# Mutating a helical minibinder against a Parvarchaeum TFAR19-related protein

The binder covers a mostly helical surface on the DNA-binding TFAR19-related protein from Parvarchaeum. This surface mixes hydrophobic, polar and charged side chains, and it extends into an adjoining loop.

Target sequence: MEYGTNDIESLEQKKQLQKMRQEVLTKFLTKEARERLGNIKYGHPELADEVENMLIQSALTGRLKTIIDDKKLKELLQAISQPKKEQKIKFEDK

Starting binder, 83 residues: SEYSRIPLSILKRMIAVMLKNEPLEATLEFVRRIARDVRENIREIRAQGELSKEDREYLEGLITRLEYLERQEKELEKKIRAQ

Predicted structure:
């Protein structure tokens, strides 16, 4: 049976990592932005995952300086959805 | 600032999970990758010249994060040599 002790440990690790991902997203997105991202994940899961991964990486390496509100999230989603390669996601500066 | 302290707290917890569940070499590789990007971010900020008070506080937080990562790197290298 492939669903043995190794599979259980792998699932627990995945859960722990997912919990930490959610902690980052909760800290760096407003409630409204998190709700929008959740709705997008239902219909466009690859887009939502891409934004989540980018935000988490930016937070861990210190490139994320501000909380992302719903307006900024919409802008990020539009930038990523464009087929052009040079669209840069910008974080809010002073 | 909060944005410097919160990611460090989460980073410490991620490393603790990895130490429990991953080979030491994989954890060291993760620590090295994050430290490299933090060093680059610090380099970019220092290259800006004039820094506002907010940018100086942000830079100080990045330096604290890098010091933690470098300490973890050395401890991991020591543990791997002792295997």
């Amino acid at each position: 049976m492939e669903y043995g002790t190794n599979d259980i440990e792998s699932l627990e690790q995945k859960k722990q990592l997912q919990k930490m991902r959610q902690e980052v997203l909760t800290k760096f997105l407003t409630k409204e932005a998190r709700e929008r991202l959740g709705n997008i994940k239902y219909g466009h899961p690859e887009l939502a995952d891409e934004v989540e991964n980018m935000l988490i990486q930016s937070a861990l390496t210190g490139r994320l300086k501000t909380i992302i509100d719903d307006k900024k999230l919409k802008e990020l989603l539009q930038a990523i959805s464009q087929p052009k390669k040079e669209q840069k996601i910008k974080f809010e500066d002073k | 600032s909060e944005y410097s302290r919160i990611p460090l707290s989460i980073l410490k917890r991620m490393i603790a999970v990895m130490l429990k569940n991953e080979p030491l070499e994989a954890t060291l590789e993760f620590v090295r990758r994050i430290a490299r990007d933090v060093r680059e971010n610090i380099r970019e900020i220092r290259a800006q010249g004039e820094l506002s008070k907010e940018d100086r506080e942000y830079l100080e937080g990045l330096i604290t994060r890098l010091e933690y990562l470098e300490r973890q790197e050395k401890e991991l290298e020591k543990k791997i040599r002792a295997q």

All structures and binding outcomes here come from computational prediction, not from measurement. Each variant is made from the current lead and compared with it, beginning with the starting binder. Mutations are always in the binder.

## N21F/E54L

Binder N21, in helix 1, rests against target Q13, while E54 in helix 3 has no steady target contact. N21F/E54L has a neutral influence on predicted binding and is not kept. F21 lies against target E9, E12 and Q13, but these polar neighbours probably offer an aromatic ring little. L54 stays out of the interface.

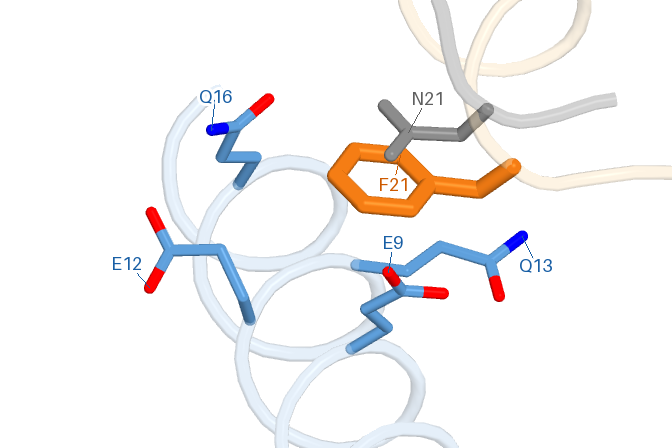
N21F, with the old side chain in gray, the new one in orange, and target E9, E12, Q13 and Q16 in blue. The close-ups each come from a single predicted structure, whose polar contacts are dashed; the text follows the consensus of the predictions, so the two can differ.

## E22M

Binder E22, in the loop after helix 1, hydrogen-bonds to target Q13. With E22M, the modelled complex seems more loosely bound. The variant cannot be placed reliably on the target, so its contacts are unknown, though losing the carboxylate that accepts the hydrogen bond is a plausible cost.

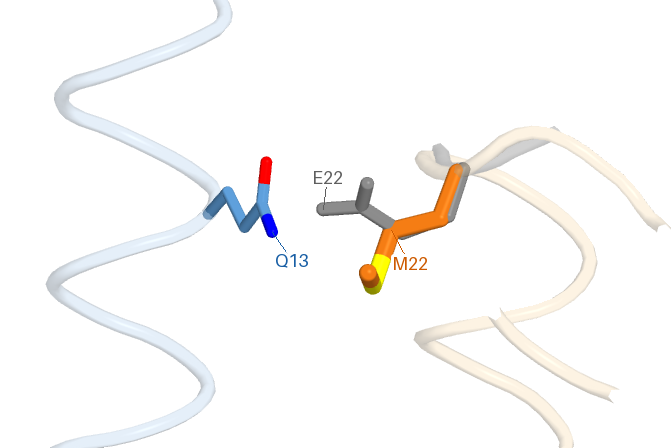
E22M overlaid on the current lead's pose, beside target Q13.

## R13N

Binder R13, in helix 1, forms a salt bridge with target E23. R13N weakens predicted affinity for the target. No dependable binding geometry emerges. Asparagine is neutral and much shorter than arginine, so it probably cannot replace the charge pairing.

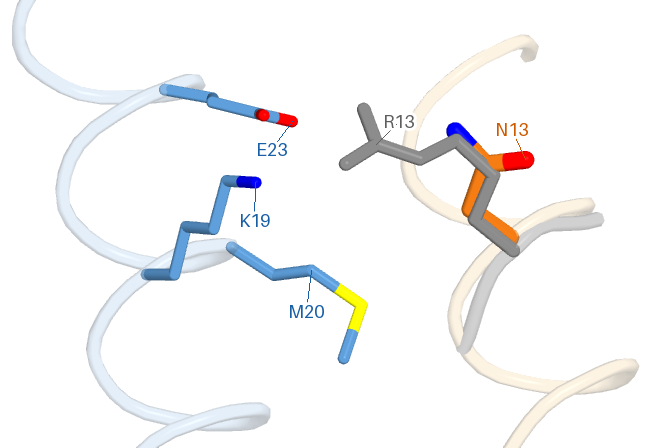
R13N overlaid on the current lead's pose, with target K19, M20 and E23.

## V38T/R65K

Binder V38 in helix 2 sits against target T61, and binder R65 in helix 3 hydrogen-bonds to the backbone of target A59 and L60. Where V38T/R65K is made, computed affinity slips. The binder's placement becomes uncertain. Threonine brings a hydroxyl into a packing contact, and lysine offers fewer hydrogen-bonding arrangements than arginine, so either could be responsible.

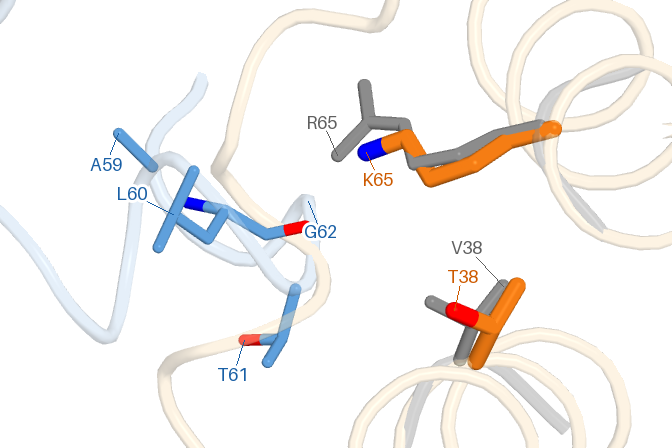
V38T/R65K overlaid on the current lead's pose, with target A59, L60, T61 and G62.

## N41T

Binder N41, in helix 2, hydrogen-bonds to the backbone of target T61 and G62 and leans on target R63. N41T is predicted to disfavor binding. The resulting pose is doubtful, but a shorter, branched side chain would likely struggle to reach the same backbone atoms.

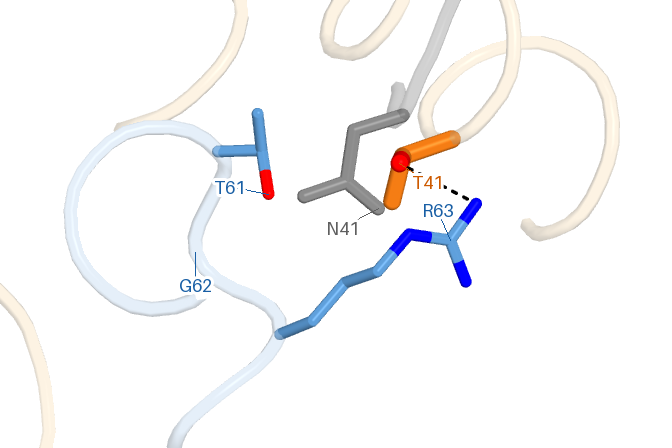
N41T beside target T61, G62 and R63.

## E40K

Binder E40, in helix 2, only grazes target R63. With E40K, the predicted complex seems more loosely bound. It has no well-defined arrangement, and so slight an original contact hardly explains the loss. Reversing the charge near the target's arginine may introduce repulsion, which needs no direct contact.

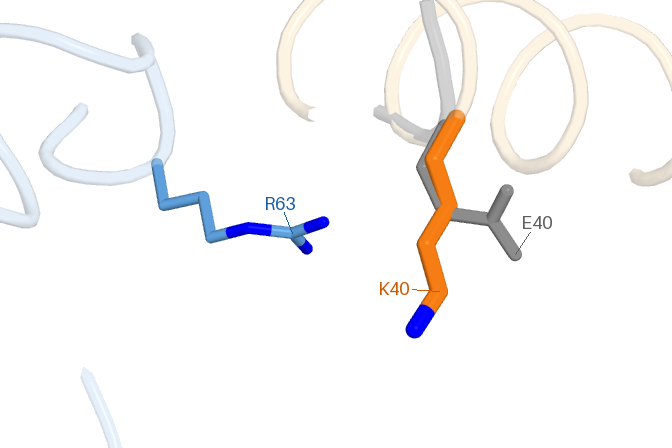
E40K overlaid on the current lead's pose, near target R63.

## I10R/Y58Q

Binder I10 in helix 1 meets target V24. Binder Y58 in helix 3 lies against target G62 and K65 and hydrogen-bonds to the G62 backbone. I10R/Y58Q weakens expected affinity. The new contacts cannot be read reliably. Placing a charge against valine and removing the aromatic ring from the target loop could both hurt, and this pair does not separate them.

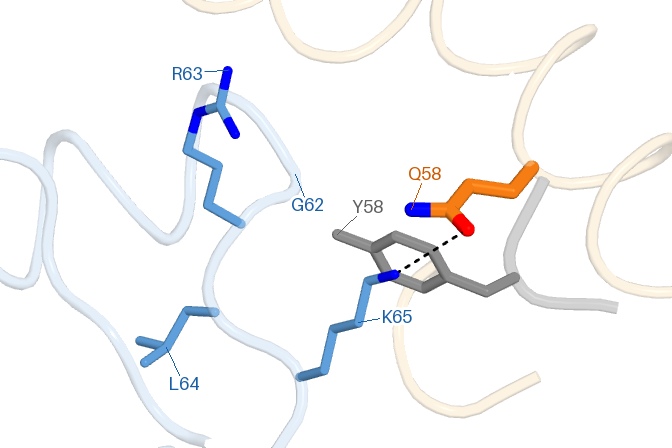
Y58Q with target G62, R63, L64 and K65.

## E54N/R65K

In binder helix 3, E54 has no lasting target contact, while R65 bonds to the backbone of target A59 and L60. Where E54N/R65K is made, modelled affinity slips. The pose is again unresolved. R65K now appears in two unfavorable pairs, which casts suspicion on lysine, although it is not tested alone.

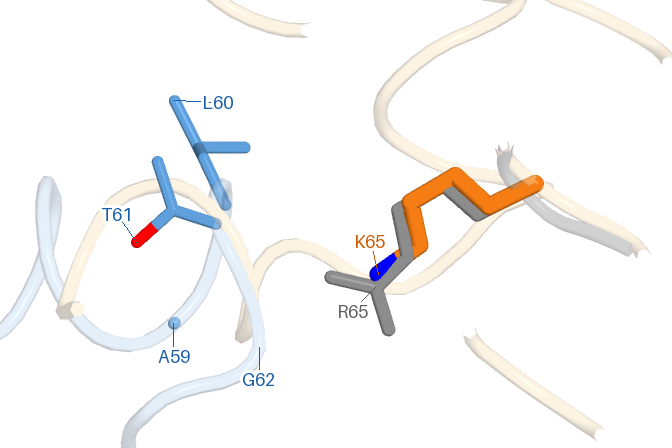
R65K overlaid on the current lead's pose, with target A59, L60, T61 and G62.

## M14R/E44R

Binder M14 in helix 1 nestles against target M20 and L60, and binder E44 in helix 2 forms a salt bridge with target R63. M14R/E44R has about a neutral influence on predicted binding and is not carried forward.

R14 only brushes the methionine's former partners, and R44 puts a like charge near target R63. Binder I10 gains contact with target M20, while binder N41 loses its packing against target R63. These mostly unfavorable-looking changes do not explain the tolerance.

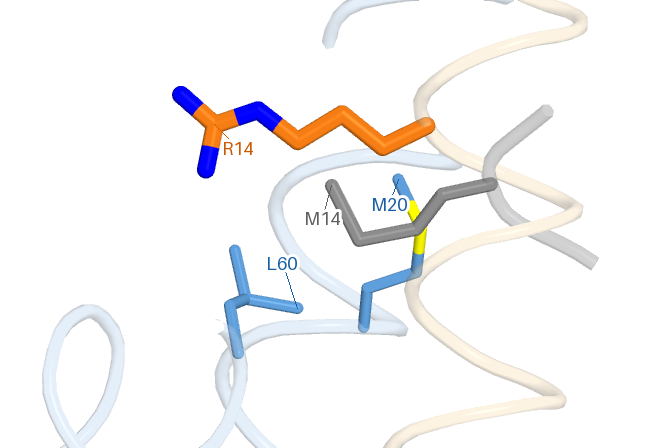
M14R beside target M20 and L60.

## Y3L/E22P

Binder Y3 in helix 1 touches target F28 and I67, and binder loop residue E22 hydrogen-bonds to target Q13. With Y3L/E22P, the computed complex seems more loosely bound. No trustworthy pose is available. Leucine has less reach than tyrosine, while proline removes the carboxylate and constrains the loop, so either may contribute.

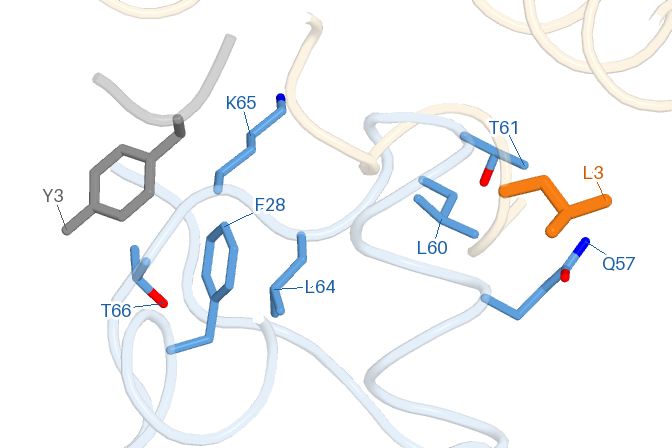
Y3L overlaid on the current lead's pose, with target residues including F28, L60 and L64.

## E60R/R65S

In binder helix 3, E60 makes no persistent target contact, and R65 bonds to the backbone of target A59 and L60. E60R/R65S leaves predicted affinity about as is, and the current lead stays.

Neither new residue engages the target steadily. Binder Y3 and P7 leave target F28, but P7 meets target L60, binder K20 meets target Q13, and binder D37 gains a backbone hydrogen bond with target R63. These gains may offset the lost arginine bonds.

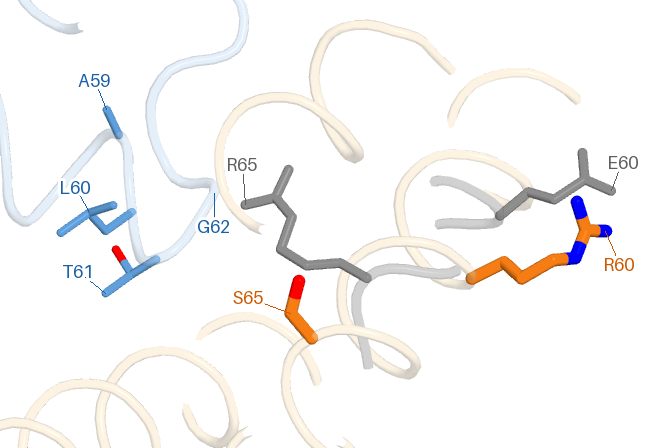
E60R/R65S with target A59, L60, T61 and G62.

## E44Q

Binder E44, in helix 2, pairs its charge with target R63. Where E44Q is made, expected affinity slips. The binder's position is left unclear. Loss of the salt bridge is the obvious suspect, yet E44R also removes it and is tolerated alongside M14R, so charge alone is an incomplete explanation.

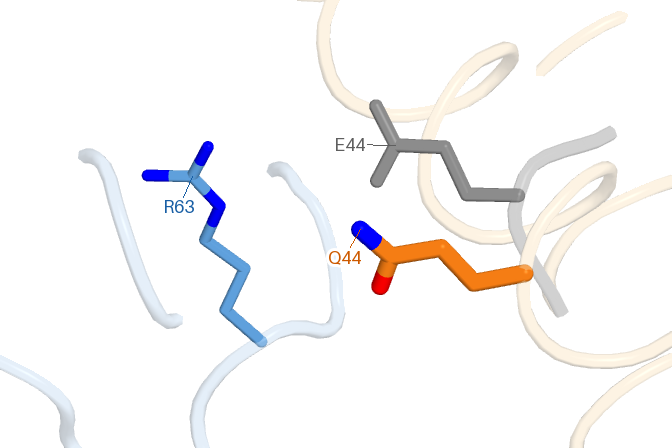
E44Q beside target R63.

## I6E

Binder I6, in helix 1, rests against target K27. I6E is predicted to favor binding, and this variant becomes the current lead.

E6 makes only light contact with target K27, but a negative charge probably suits the lysine's surroundings better than a hydrocarbon does. Binder I10 gains target K27 and F28 as partners, and binder D37 hydrogen-bonds to target Q57. In exchange, binder Y3 and P7 lose target F28, and binder N41 loses its bond to target G62.

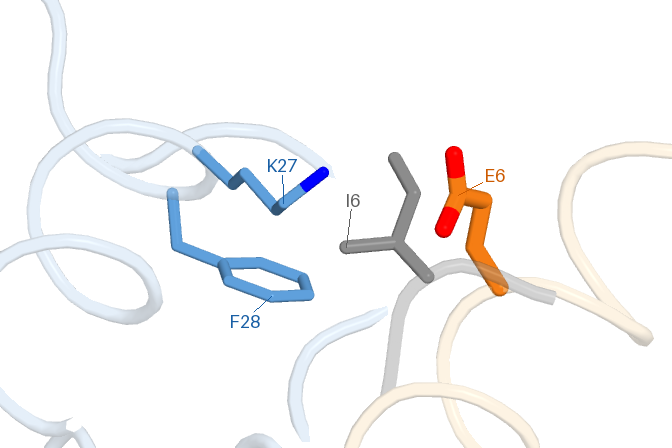
I6E with target K27 and F28.

## L11Q

Binder L11, in helix 1, lies against target L60 in the current lead. With L11Q, the modelled complex seems far more loosely bound. It has no credible pose. A polar amide is costly to bury against leucine without a hydrogen-bond partner, which may account for the large loss.

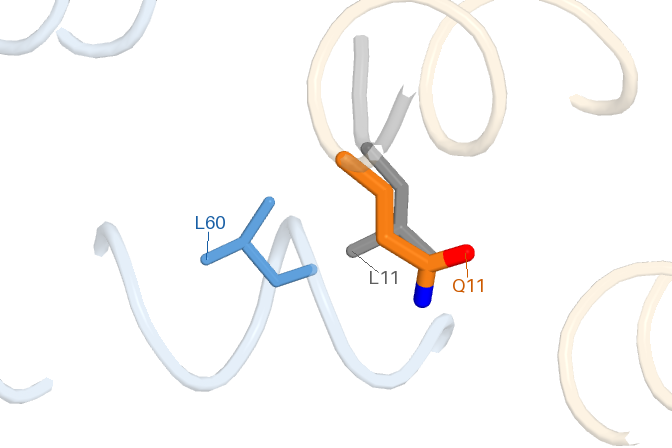
L11Q beside target L60.

## I10L

Binder I10, in helix 1, now contacts target V24, K27 and F28. I10L greatly improves predicted affinity and joins I6E in the current lead.

L10 keeps target V24 and K27, gives up F28, and reaches M20 and L60. Target Q57 gains contact with binder R33 and loses its bond to binder D37. Leucine is the same size as isoleucine but branches farther from the backbone, which seems to let it bridge the hydrophobic residues around target M20 and L60.

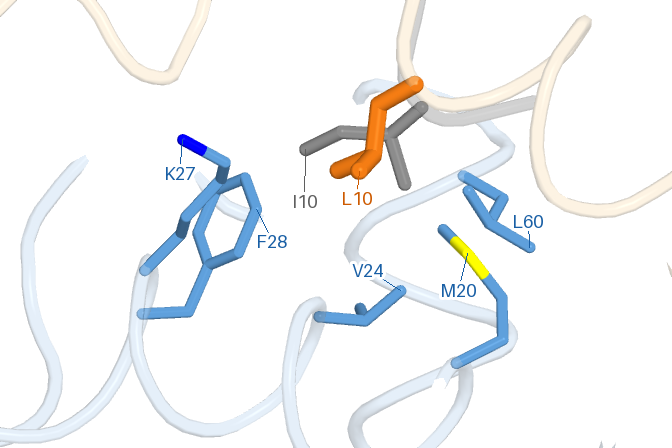
I10L among target M20, V24, K27, F28 and L60.

## I34L/D37G

In helix 2, binder I34 touches target Q57 and T61. Binder D37 lies against target T61 and R63, with hydrogen bonds to both and a salt bridge to R63. Where I34L/D37G is made, computed affinity climbs, and both mutations enter the current lead.

L34 adds target L60 to its partners, while G37 scarcely meets target T61. Binder R33 loses a hydrogen bond to target Q57, and binder N41 no longer leans on target R63. Better hydrophobic packing may outweigh the lost polar contacts, but neither mutation can be credited alone.

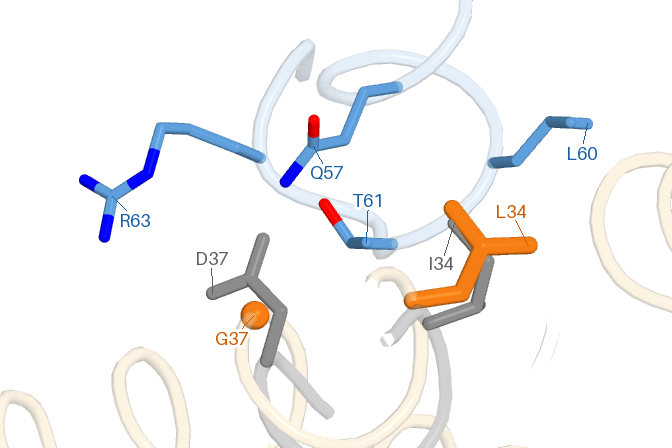
I34L/D37G with target Q57, L60, T61 and R63.

## R33Q/R65N

Binder R33 in helix 2 rests on target Q57. Binder R65 in helix 3 bonds to the backbone of target L60 and touches target T61. R33Q/R65N disfavors binding in the prediction.

Q33 keeps contact with target Q57 and adds a hydrogen bond, but N65 has no steady partner. Although binder E6 and N41 gain contacts, binder L10 loses target M20, V24 and L60. That loss of hydrophobic packing may be the main cost, whichever mutation causes it.

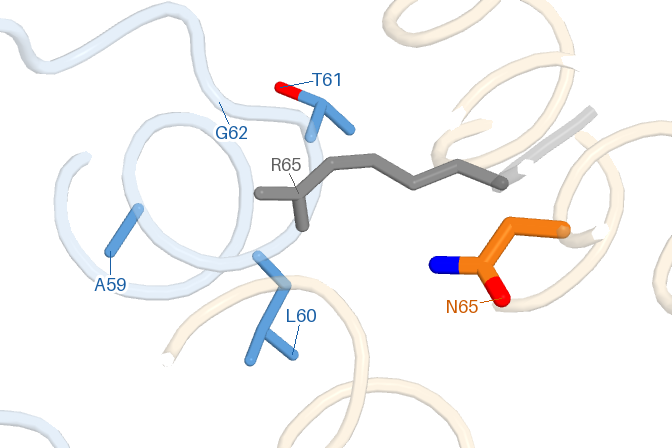
R65N with target A59, L60, T61 and G62.

## L11I

Binder L11, in helix 1, sits against target L60. With L11I, the predicted complex seems more loosely bound. I11 still touches target L60, but binder L10 loses target M20 and V24, and binder E6 loses the salt bridge it makes with target K27 in the current lead. Branching next to the backbone may shift how helix 1 sits, so hydrophobicity alone appears insufficient here.

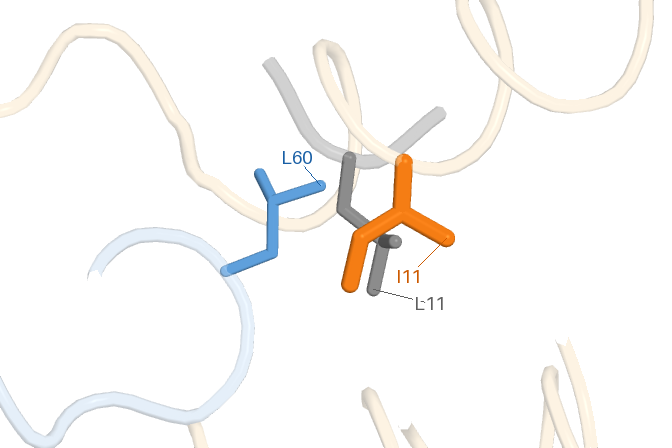
L11I beside target L60.

## G37F

Binder G37, in helix 2, makes only glancing contact with target T61. Where G37F is made, modelled affinity slips.

F37 spreads over target Q57, T61 and R63, and binder Y58 also reaches R63. However, binder R33 loses target Q57, binder L34 loses target L60, and binder N41 loses its bond to the target T61 backbone. The ring probably makes its contacts by displacing more useful ones along helix 2.

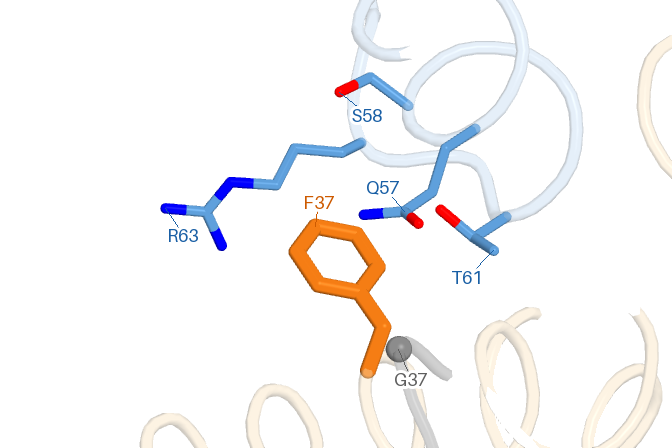
G37F with target Q57, S58, T61 and R63.

## I6E/I10L/I34L/D37G

The best design overall carries I6E/I10L/I34L/D37G. It is predicted to bind far better than the starting binder, and its interface is modelled with confidence.

Final sequence: SEYSREPLSLLKRMIAVMLKNEPLEATLEFVRRLARGVRENIREIRAQGELSKEDREYLEGLITRLEYLERQEKELEKKIRAQ

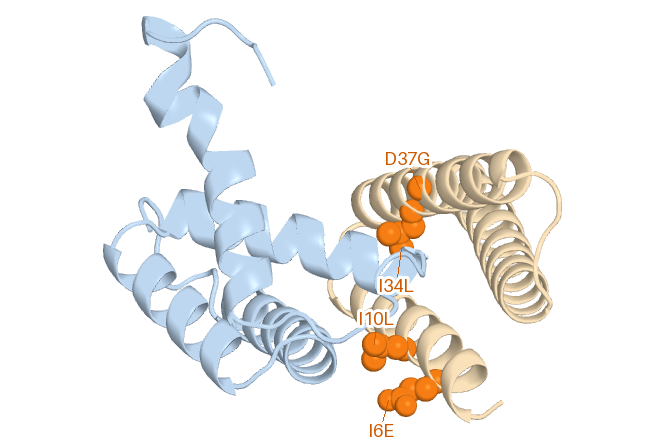
The final complex, with the target in pale blue, the binder in pale orange, and I6E/I10L/I34L/D37G as orange spheres.

## What this target wants from a binder

The predictions favor well-fitted hydrophobic packing around target L60, M20 and V24. Binder L10, L11, M14, F30 and L34 all converge on target L60. Shape matters: leucine is preferred to isoleucine at binder positions 10 and 11, and leucine at 34 is favored together with glycine at 37.

Around this center, the favored design pairs binder E6 with target K27, binder R13 with target E23, and binder E44 with target R63. Binder N41, Y58 and R65 hydrogen-bond to the target backbone from L60 to G62. The case for binder M14, E44 and R65 is less firm, since each can be replaced in a double mutant with little predicted change.

The predictions argue most strongly against polar glutamine at binder position 11. They also disfavor a bulky ring at 37, lysine at 40, and the substitutions R13N, E22M, N41T and E44Q. Extra contacts at one position are no assurance of better predicted binding, especially when they pull the binder's leucines away from the target's hydrophobic patch.